How does a small protein take hold of a site that mixes open backbone, aromatic rings and charged side chains? Polar groups that give up their water need new partners, while nonpolar surfaces need a cover of the right shape. The Ig-like V-type domain of human sialoadhesin poses both problems at once.

Target sequence: SWGVSSPQDVQGVKGSCLLIPCIFSFPADVEVPDGITAIWYYDYSGQRQVVSHSADPKLVEARFRGRTEFMGNPEHRVCNLLLKDLQPEDSGSYNFRFEISEVNRWSDVKGTLVTVT

Starting minibinder, 76 residues: MEILTKFKVEVTDDKGNKVTVDFAKKKVTNKGFTEEEVKQILKKAEDARKDDGDGEFKVLGKKVELKVVEEEFEEV

Structure prediction before any mutation:
Amino acid sequence: SWGVSSPQDVQGVKGSCLLIPCIFSFPADVEVPDGITAIWYYDYSGQRQVVSHSADPKLVEARFRGRTEFMGNPEHRVCNLLLKDLQPEDSGSYNFRFEISEVNRWSDVKGTLVTVT
Amino acid sequence: MEILTKFKVEVTDDKGNKVTVDFAKKKVTNKGFTEEEVKQILKKAEDARKDDGDGEFKVLGKKVELKVVEEEFEEV
Repeated sequence: SWGVSSPQDVQGVKGSCLLIPCIFSFPADVEVPDGITAIWYYDYSGQRQVVSHSADPKLVEARFRGRTEFMGNPEHRVCNLLLKDLQPEDSGSYNFRFEISEVNRWSDVKGTLVTVT
Repeated sequence: MEILTKFKVEVTDDKGNKVTVDFAKKKVTNKGFTEEEVKQILKKAEDARKDDGDGEFKVLGKKVELKVVEEEFEEV
């Protein structure tokens, strides 16, 4: 089945780093011809901003550029995200999306709520 | 604990066809998809409800987009 498993809530401290642990799944009958594109969004249901993009890093919003790192391994269904040098403005919802081909693309609408104090 | 109280999805293709599934009102509308396409679309809509996600899929050889257009949770 399609899915993303990550914490509902995580807390970080201003100026520090935060790792969002994350795994994902998709149906066994889905073929992966050319690898998996991994994308993290901020505020997916609202003013959707790209936080990390494995295929096109230039799409990453300027506020996140250089401060995020995809720590996952799509071959092992791991989608961990590292947020560096946390700021209070980084608080909000973070949402993983993966794209296998022209079709078979899934976005986690629930996401992980990050609170920076 | 939170309970999902509203969940509504729209499934569209590139020809203007649309299925809307409102799980709270138990209402399905269809514009342009065939009966068999709707049947498969409803299966995808249930997956989206269970896992709270959206995406792009192939239904009987046709690319469709499934988008969550309304959701609401309430604490119990």

Every structure and outcome here comes from computer prediction, with nothing measured in a laboratory. Each variant is compared with the baseline, the best design up to that point. At the start, the binder's fourth strand pairs with the target's backbone along Asn104, Arg105 and Ser107, with its first helix and fifth strand also making contact.

## Positions 52 and 54

What happens when the loop swap D52L accompanies D54E in the fourth strand? The pair is computed to be strongly favorable and becomes the baseline. Binder Leu52 keeps a backbone hydrogen bond to target Val109, and Glu54, like the aspartate, hydrogen-bonds to target Tyr44. No contact is added; longer reach or one less charge may help, but neither swap is isolated.

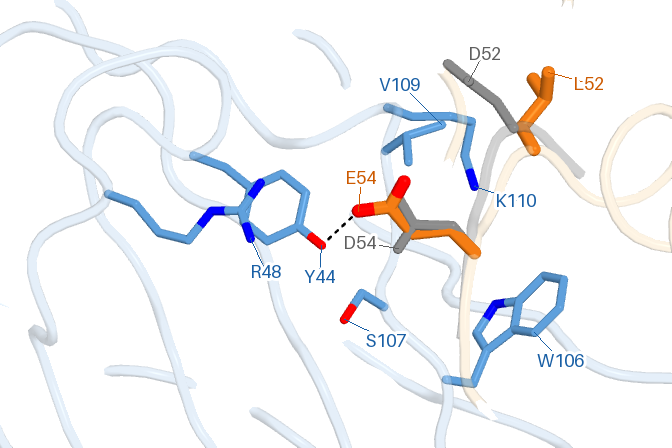
D52L and D54E near target Tyr44, Val109 and Lys110, with old side chains gray, new ones orange and target residues blue. Throughout, dashed lines are the polar contacts of just the one model drawn; the discussion ignores those that don't recur across predictions.

## Isoleucine at 54

How does E54I fare in that strand? It is computed to be strongly unfavorable, and no reliable complex emerges. Isoleucine could in principle cover target Val109, but its side chain cannot replace glutamate's hydrogen bond to target Tyr44, a plausible cause.

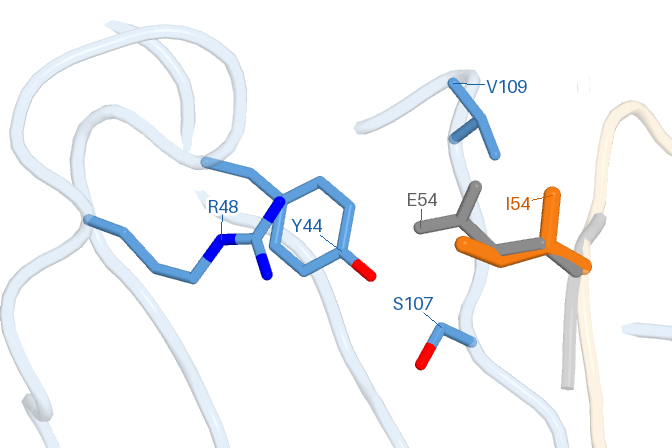
E54I beside target Tyr44, Ser107 and Val109.

## Tryptophan at 57

What about a larger ring farther along, F57W? This swap is computed to be very unfavorable. In this baseline, binder Phe57 only grazes target Val103. Tryptophan makes a backbone hydrogen bond there, and binder Lys44 gains contact with target Trp106, so the contacts leave the loss unexplained.

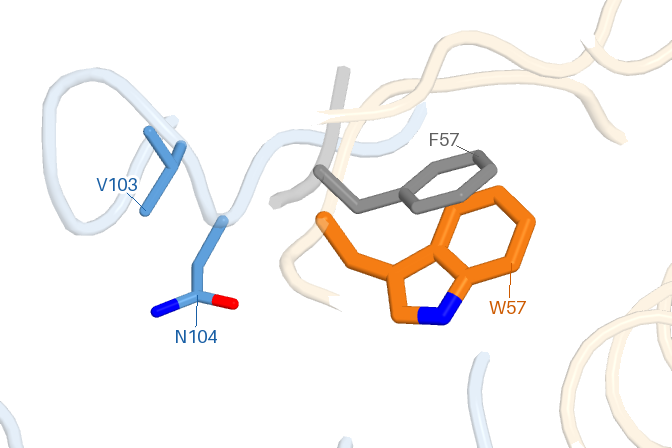
F57W beside target Val103 and Asn104.

## Tyrosine at 48

What does A48Y do in the first helix? The computed effect is strongly unfavorable. The binder's alanine just reaches target Trp106, whereas tyrosine rests against it. The extra bulk may disturb how the helix sits.

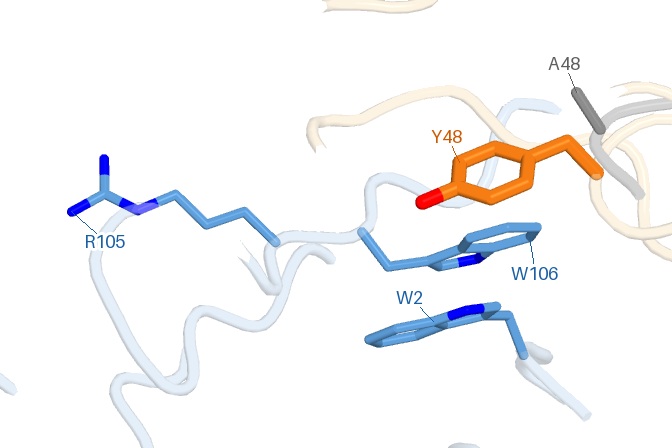
A48Y near target Trp2, Arg105 and Trp106.

## Positions 2 and 56

What if two acids go, through E2Q in the first strand and E56M in the fourth? The variant is computed to be unfavorable. Binder position 2 still only brushes target Gln8. Met56 keeps backbone pairing with target Arg105 but loses the packing there and the salt bridge to target Arg97, the likelier cost, though the swaps are not separated.

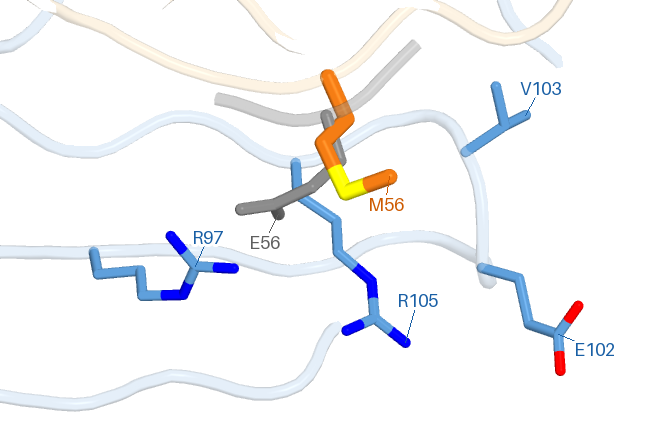
E56M near target Arg97 and Arg105.

## Lysine at 54

And a charge reversal, E54K? It is computed to be heavily unfavorable, leaving the binder's placement uncertain. Lysine cannot accept a hydrogen bond from target Tyr44 as glutamate can, and its charge may suit this arginine-bearing surface poorly.

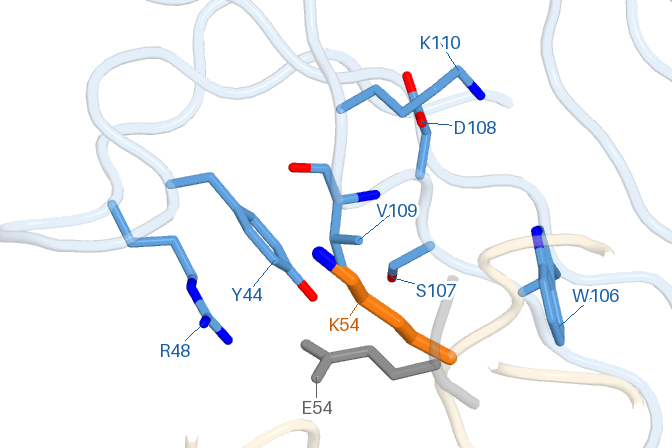
E54K laid onto the baseline's pose, near target Tyr44, Arg48 and Val109.

## Positions 48 and 57

How do A48M in the helix and F57D in the fourth strand combine? Together they are computed to be strongly unfavorable. The old residues lightly touch target Trp106 and Val103, respectively, and the variant has no dependable docked arrangement. Either bulk at 48 or charge at 57 could be responsible.

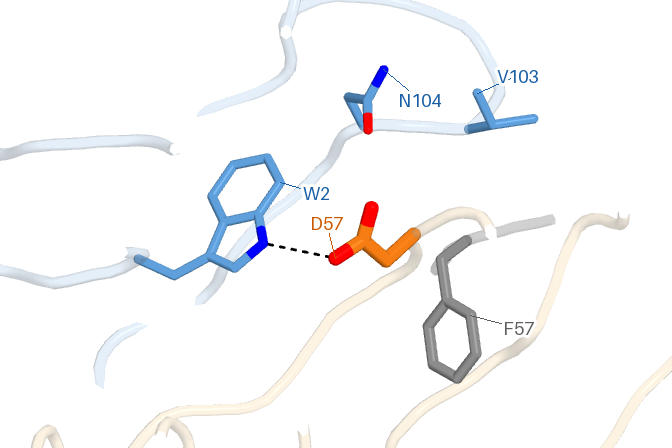
F57D near target Trp2, Val103 and Asn104.

## Positions 51 and 54

What follows from D51L in the helix with E54Q in the strand? The outcome is computed to be very unfavorable. Yet binder Leu51 still lies against target Trp2 and Trp106, and Gln54 still hydrogen-bonds to target Tyr44. The contacts offer no explanation; the charge at 54 may matter, or leucine may fit poorly.

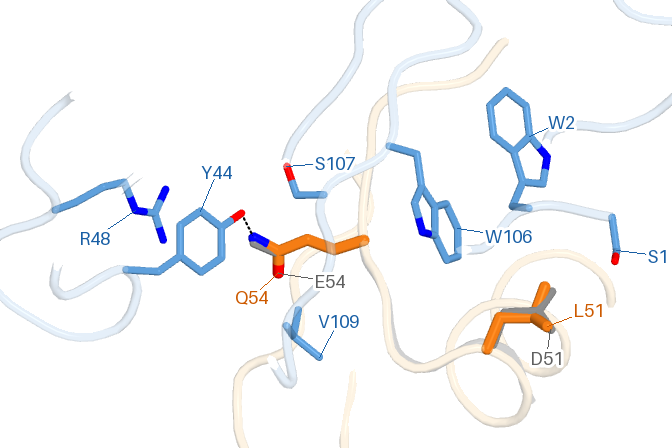
D51L and E54Q with target Trp2, Tyr44 and Trp106.

## Methionine at 71

What does E71M do in the fifth strand? It is computed to be strongly favorable and is carried forward. The binder's glutamate hardly reaches target Val109, while methionine settles against it. A flexible nonpolar chain probably covers valine better than a carboxylate, which prefers water.

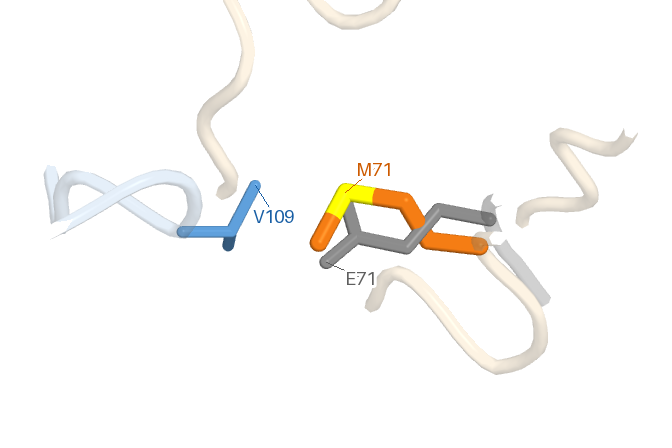
E71M beside target Val109.

## Serine at 51

How does the helix take D51S? The swap is computed to be neutral, so the baseline stays. Serine trades packing against target Trp2 and Trp106 for a hydrogen bond to Trp2's backbone. Elsewhere, binder Phe57 gains a backbone bond to target Val103 and binder Glu56 loses its salt bridge, so gains and losses may cancel.

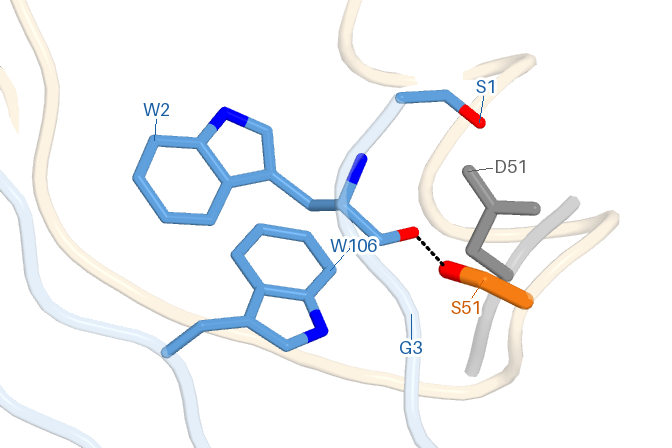
D51S near target Trp2, Gly3 and Trp106.

## Positions 51 and 57

What if D51S comes with F57L in the fourth strand? This combination is computed to be favorable, and both swaps enter the baseline. Binder Leu57 contacts target Trp2 and Trp106, as phenylalanine does by this stage, and binder Ala48 now nestles against Trp106. Since serine alone is neutral, leucine seems to make the difference in this setting, perhaps by letting the helix sit closer.

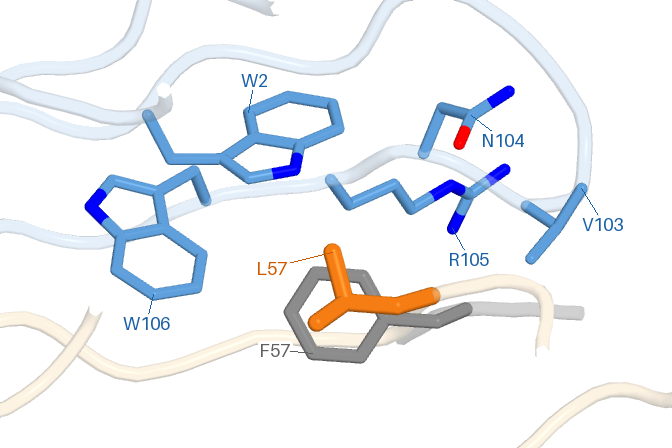
F57L near target Trp2 and Trp106.

## Arginine at 63

Does K63R in the fifth strand change anything? Its computed effect is negligible, and it is not kept. Both side chains lie against target Val103, presumably through their similar hydrocarbon stems.

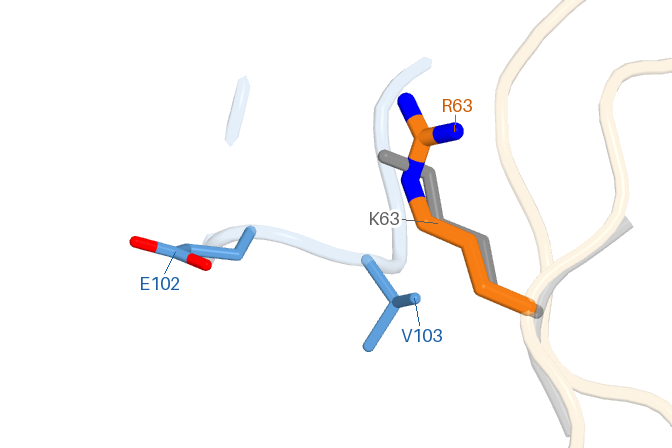
K63R beside target Glu102 and Val103.

## Methionine at 54

Where does E54M rank? This fourth-strand swap is computed to be strongly unfavorable. Methionine preserves packing with target Tyr44 and Val109 and backbone pairing with target Ser107, but the hydrogen bond to Tyr44 disappears. Filling the space is apparently insufficient without glutamate's polar, charged tip.

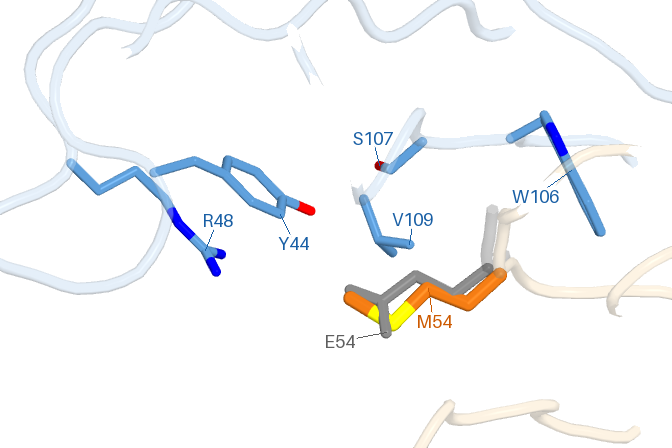
E54M beside target Tyr44, Ser107 and Val109.

## Positions 52 and 63

What about L52E in the loop with K63P in the fifth strand? The pair is computed to be about level with the baseline, which stands. Binder Glu52 adds a backbone bond to target Lys110, and Pro63 maintains contact with target Val103. Both positions look tolerant, unless opposing effects cancel.

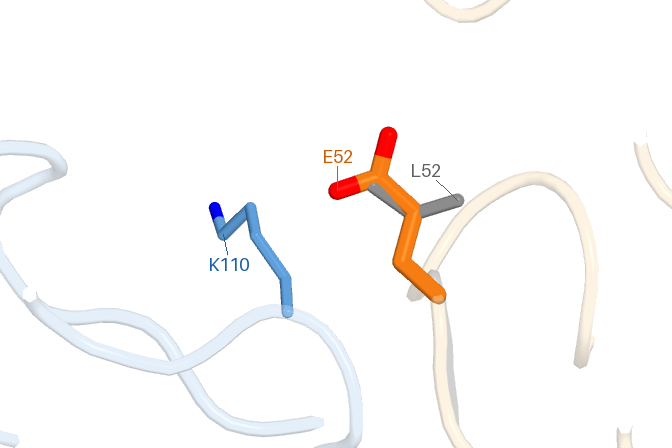
L52E beside target Lys110.

## Leucine at 44

What comes of K44L in the binder's helix? It is computed to be favorable and joins the baseline. Leucine only skims target Trp2, as lysine does, and now Trp106 too. Nearby, binder Asp47 gains a hydrogen bond to the target's backbone at Trp2, while binder Ser51 shifts its bond to target Val4. The benefit may therefore be indirect, through a reseated helix.

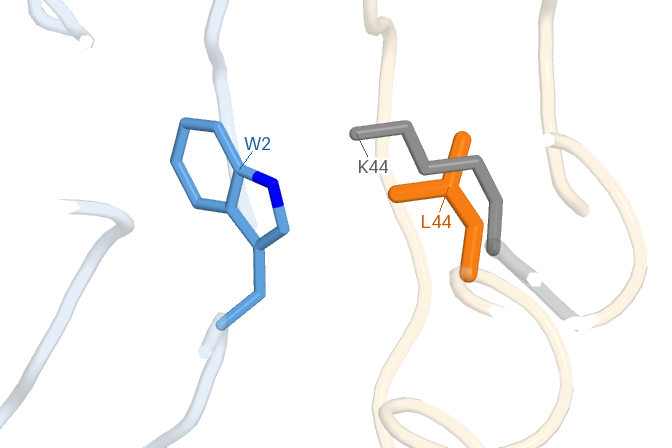
K44L beside target Trp2.

## Positions 48 and 56

How do A48W in the helix and E56L in the fourth strand fare? They are computed to be strongly unfavorable, with no trustworthy bound structure. Tryptophan may crowd target Trp106 where alanine fits, and leucine cannot form the salt bridge to target Arg97. Either could suffice.

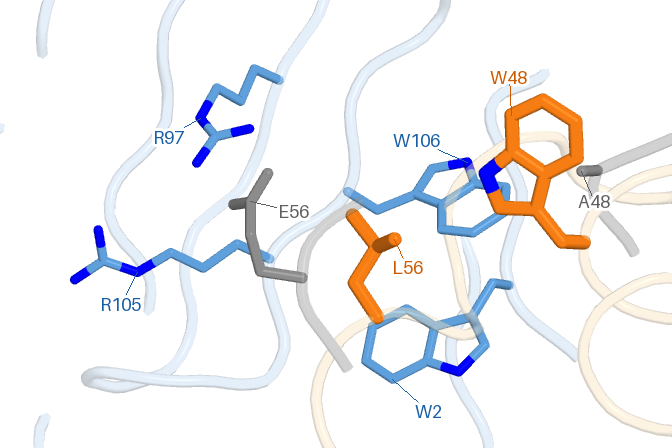
A48W and E56L laid onto the baseline's pose, near target Trp2, Arg97 and Trp106.

## Positions 54 and 71

What do the strand swaps E54L and M71V bring? The computed result is heavily unfavorable, and the binder finds no settled position. Leucine cannot supply glutamate's hydrogen bond to target Tyr44, and valine may fall short of target Val109, which methionine reaches. Their separate costs are unknown.

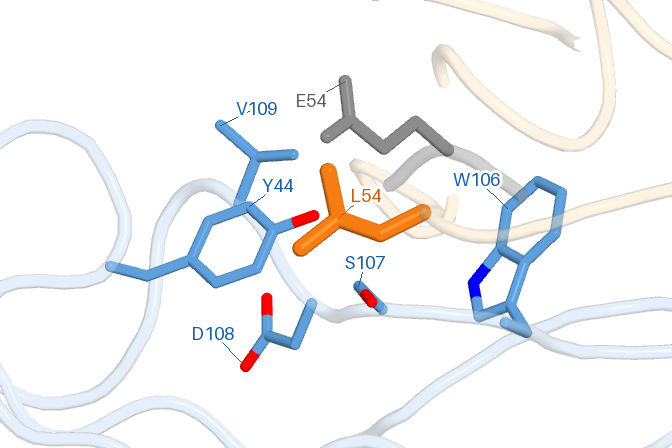
E54L laid onto the baseline's pose, near target Tyr44 and Val109.

## Positions 55 and 56

And the neighboring fourth-strand swaps G55Y and E56Q? This variant is computed to be very unfavorable and cannot be placed reliably. Binder Gly55 lies just within reach of target Arg105 and Trp106, where a ring might obstruct strand pairing. Glutamine also removes the charge facing target Arg97, so neither swap can be singled out.

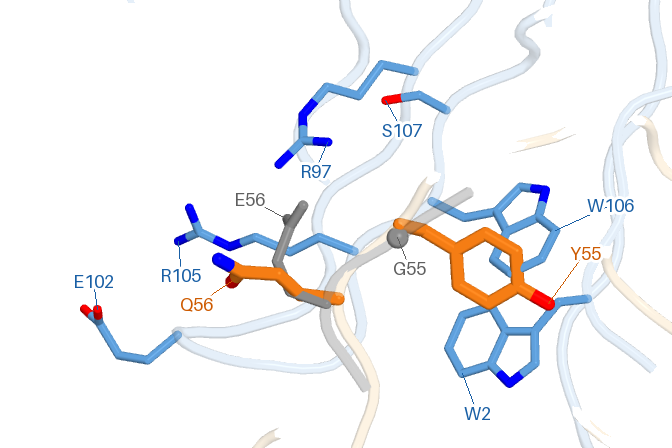
G55Y and E56Q laid onto the baseline's pose, near target Arg97, Arg105 and Trp106.

## Positions 2 and 47

What happens with E2R in the first strand and D47T in the helix? The pair is computed to be neutral and is not retained. Binder Arg2 gives up a hydrogen bond to target Gln8 and a salt bridge to target Lys110, and Thr47 loses the bond to target Trp2's backbone. Binder Ser51 takes over that bond, which may partly compensate.

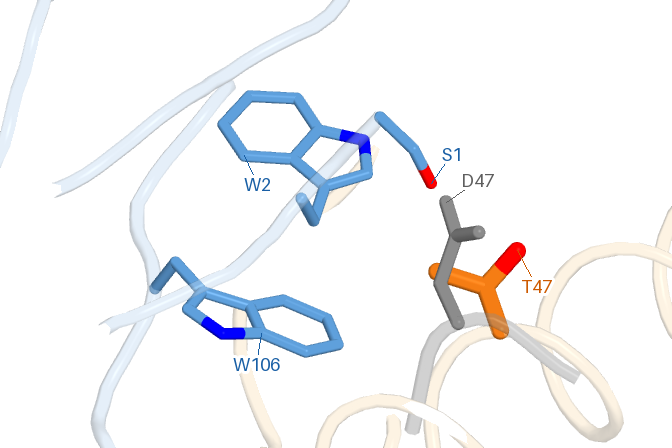
D47T near target Ser1, Trp2 and Trp106.

## What the predictions favor

The best design carries K44L, D51S, D52L, D54E, F57L and E71M, and is computed to be far more favorable than the start, with a confidently predicted interface.

Its sequence: MEILTKFKVEVTDDKGNKVTVDFAKKKVTNKGFTEEEVKQILKLAEDARKSLGEGELKVLGKKVELKVVEMEFEEV

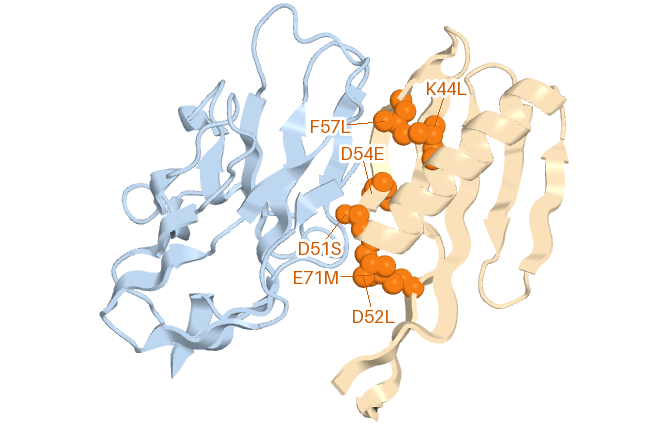
The whole final complex, with the target pale blue, the binder pale orange and side chains that differ from the start as orange spheres.

So what does this target want? The predictions favor a binder strand paired with the target's backbone and bearing two glutamates: Glu54 for target Tyr44 and Glu56 for target Arg97. Around them, they favor modest nonpolar side chains, with Leu57 against target Trp2 and Trp106, Ala48 against Trp106, Leu44 at their edge and Met71 on target Val109. Small polar residues at binder positions 47 and 51 can bond to the target's N-terminal backbone, while binder positions 2, 52 and 63 appear more forgiving.

The predictions argue against nonpolar or positive residues at binder position 54, tyrosine at 48 and tryptophan at 57. Removing the charge at 56 or enlarging Gly55 also looks risky, although that evidence comes only from paired swaps.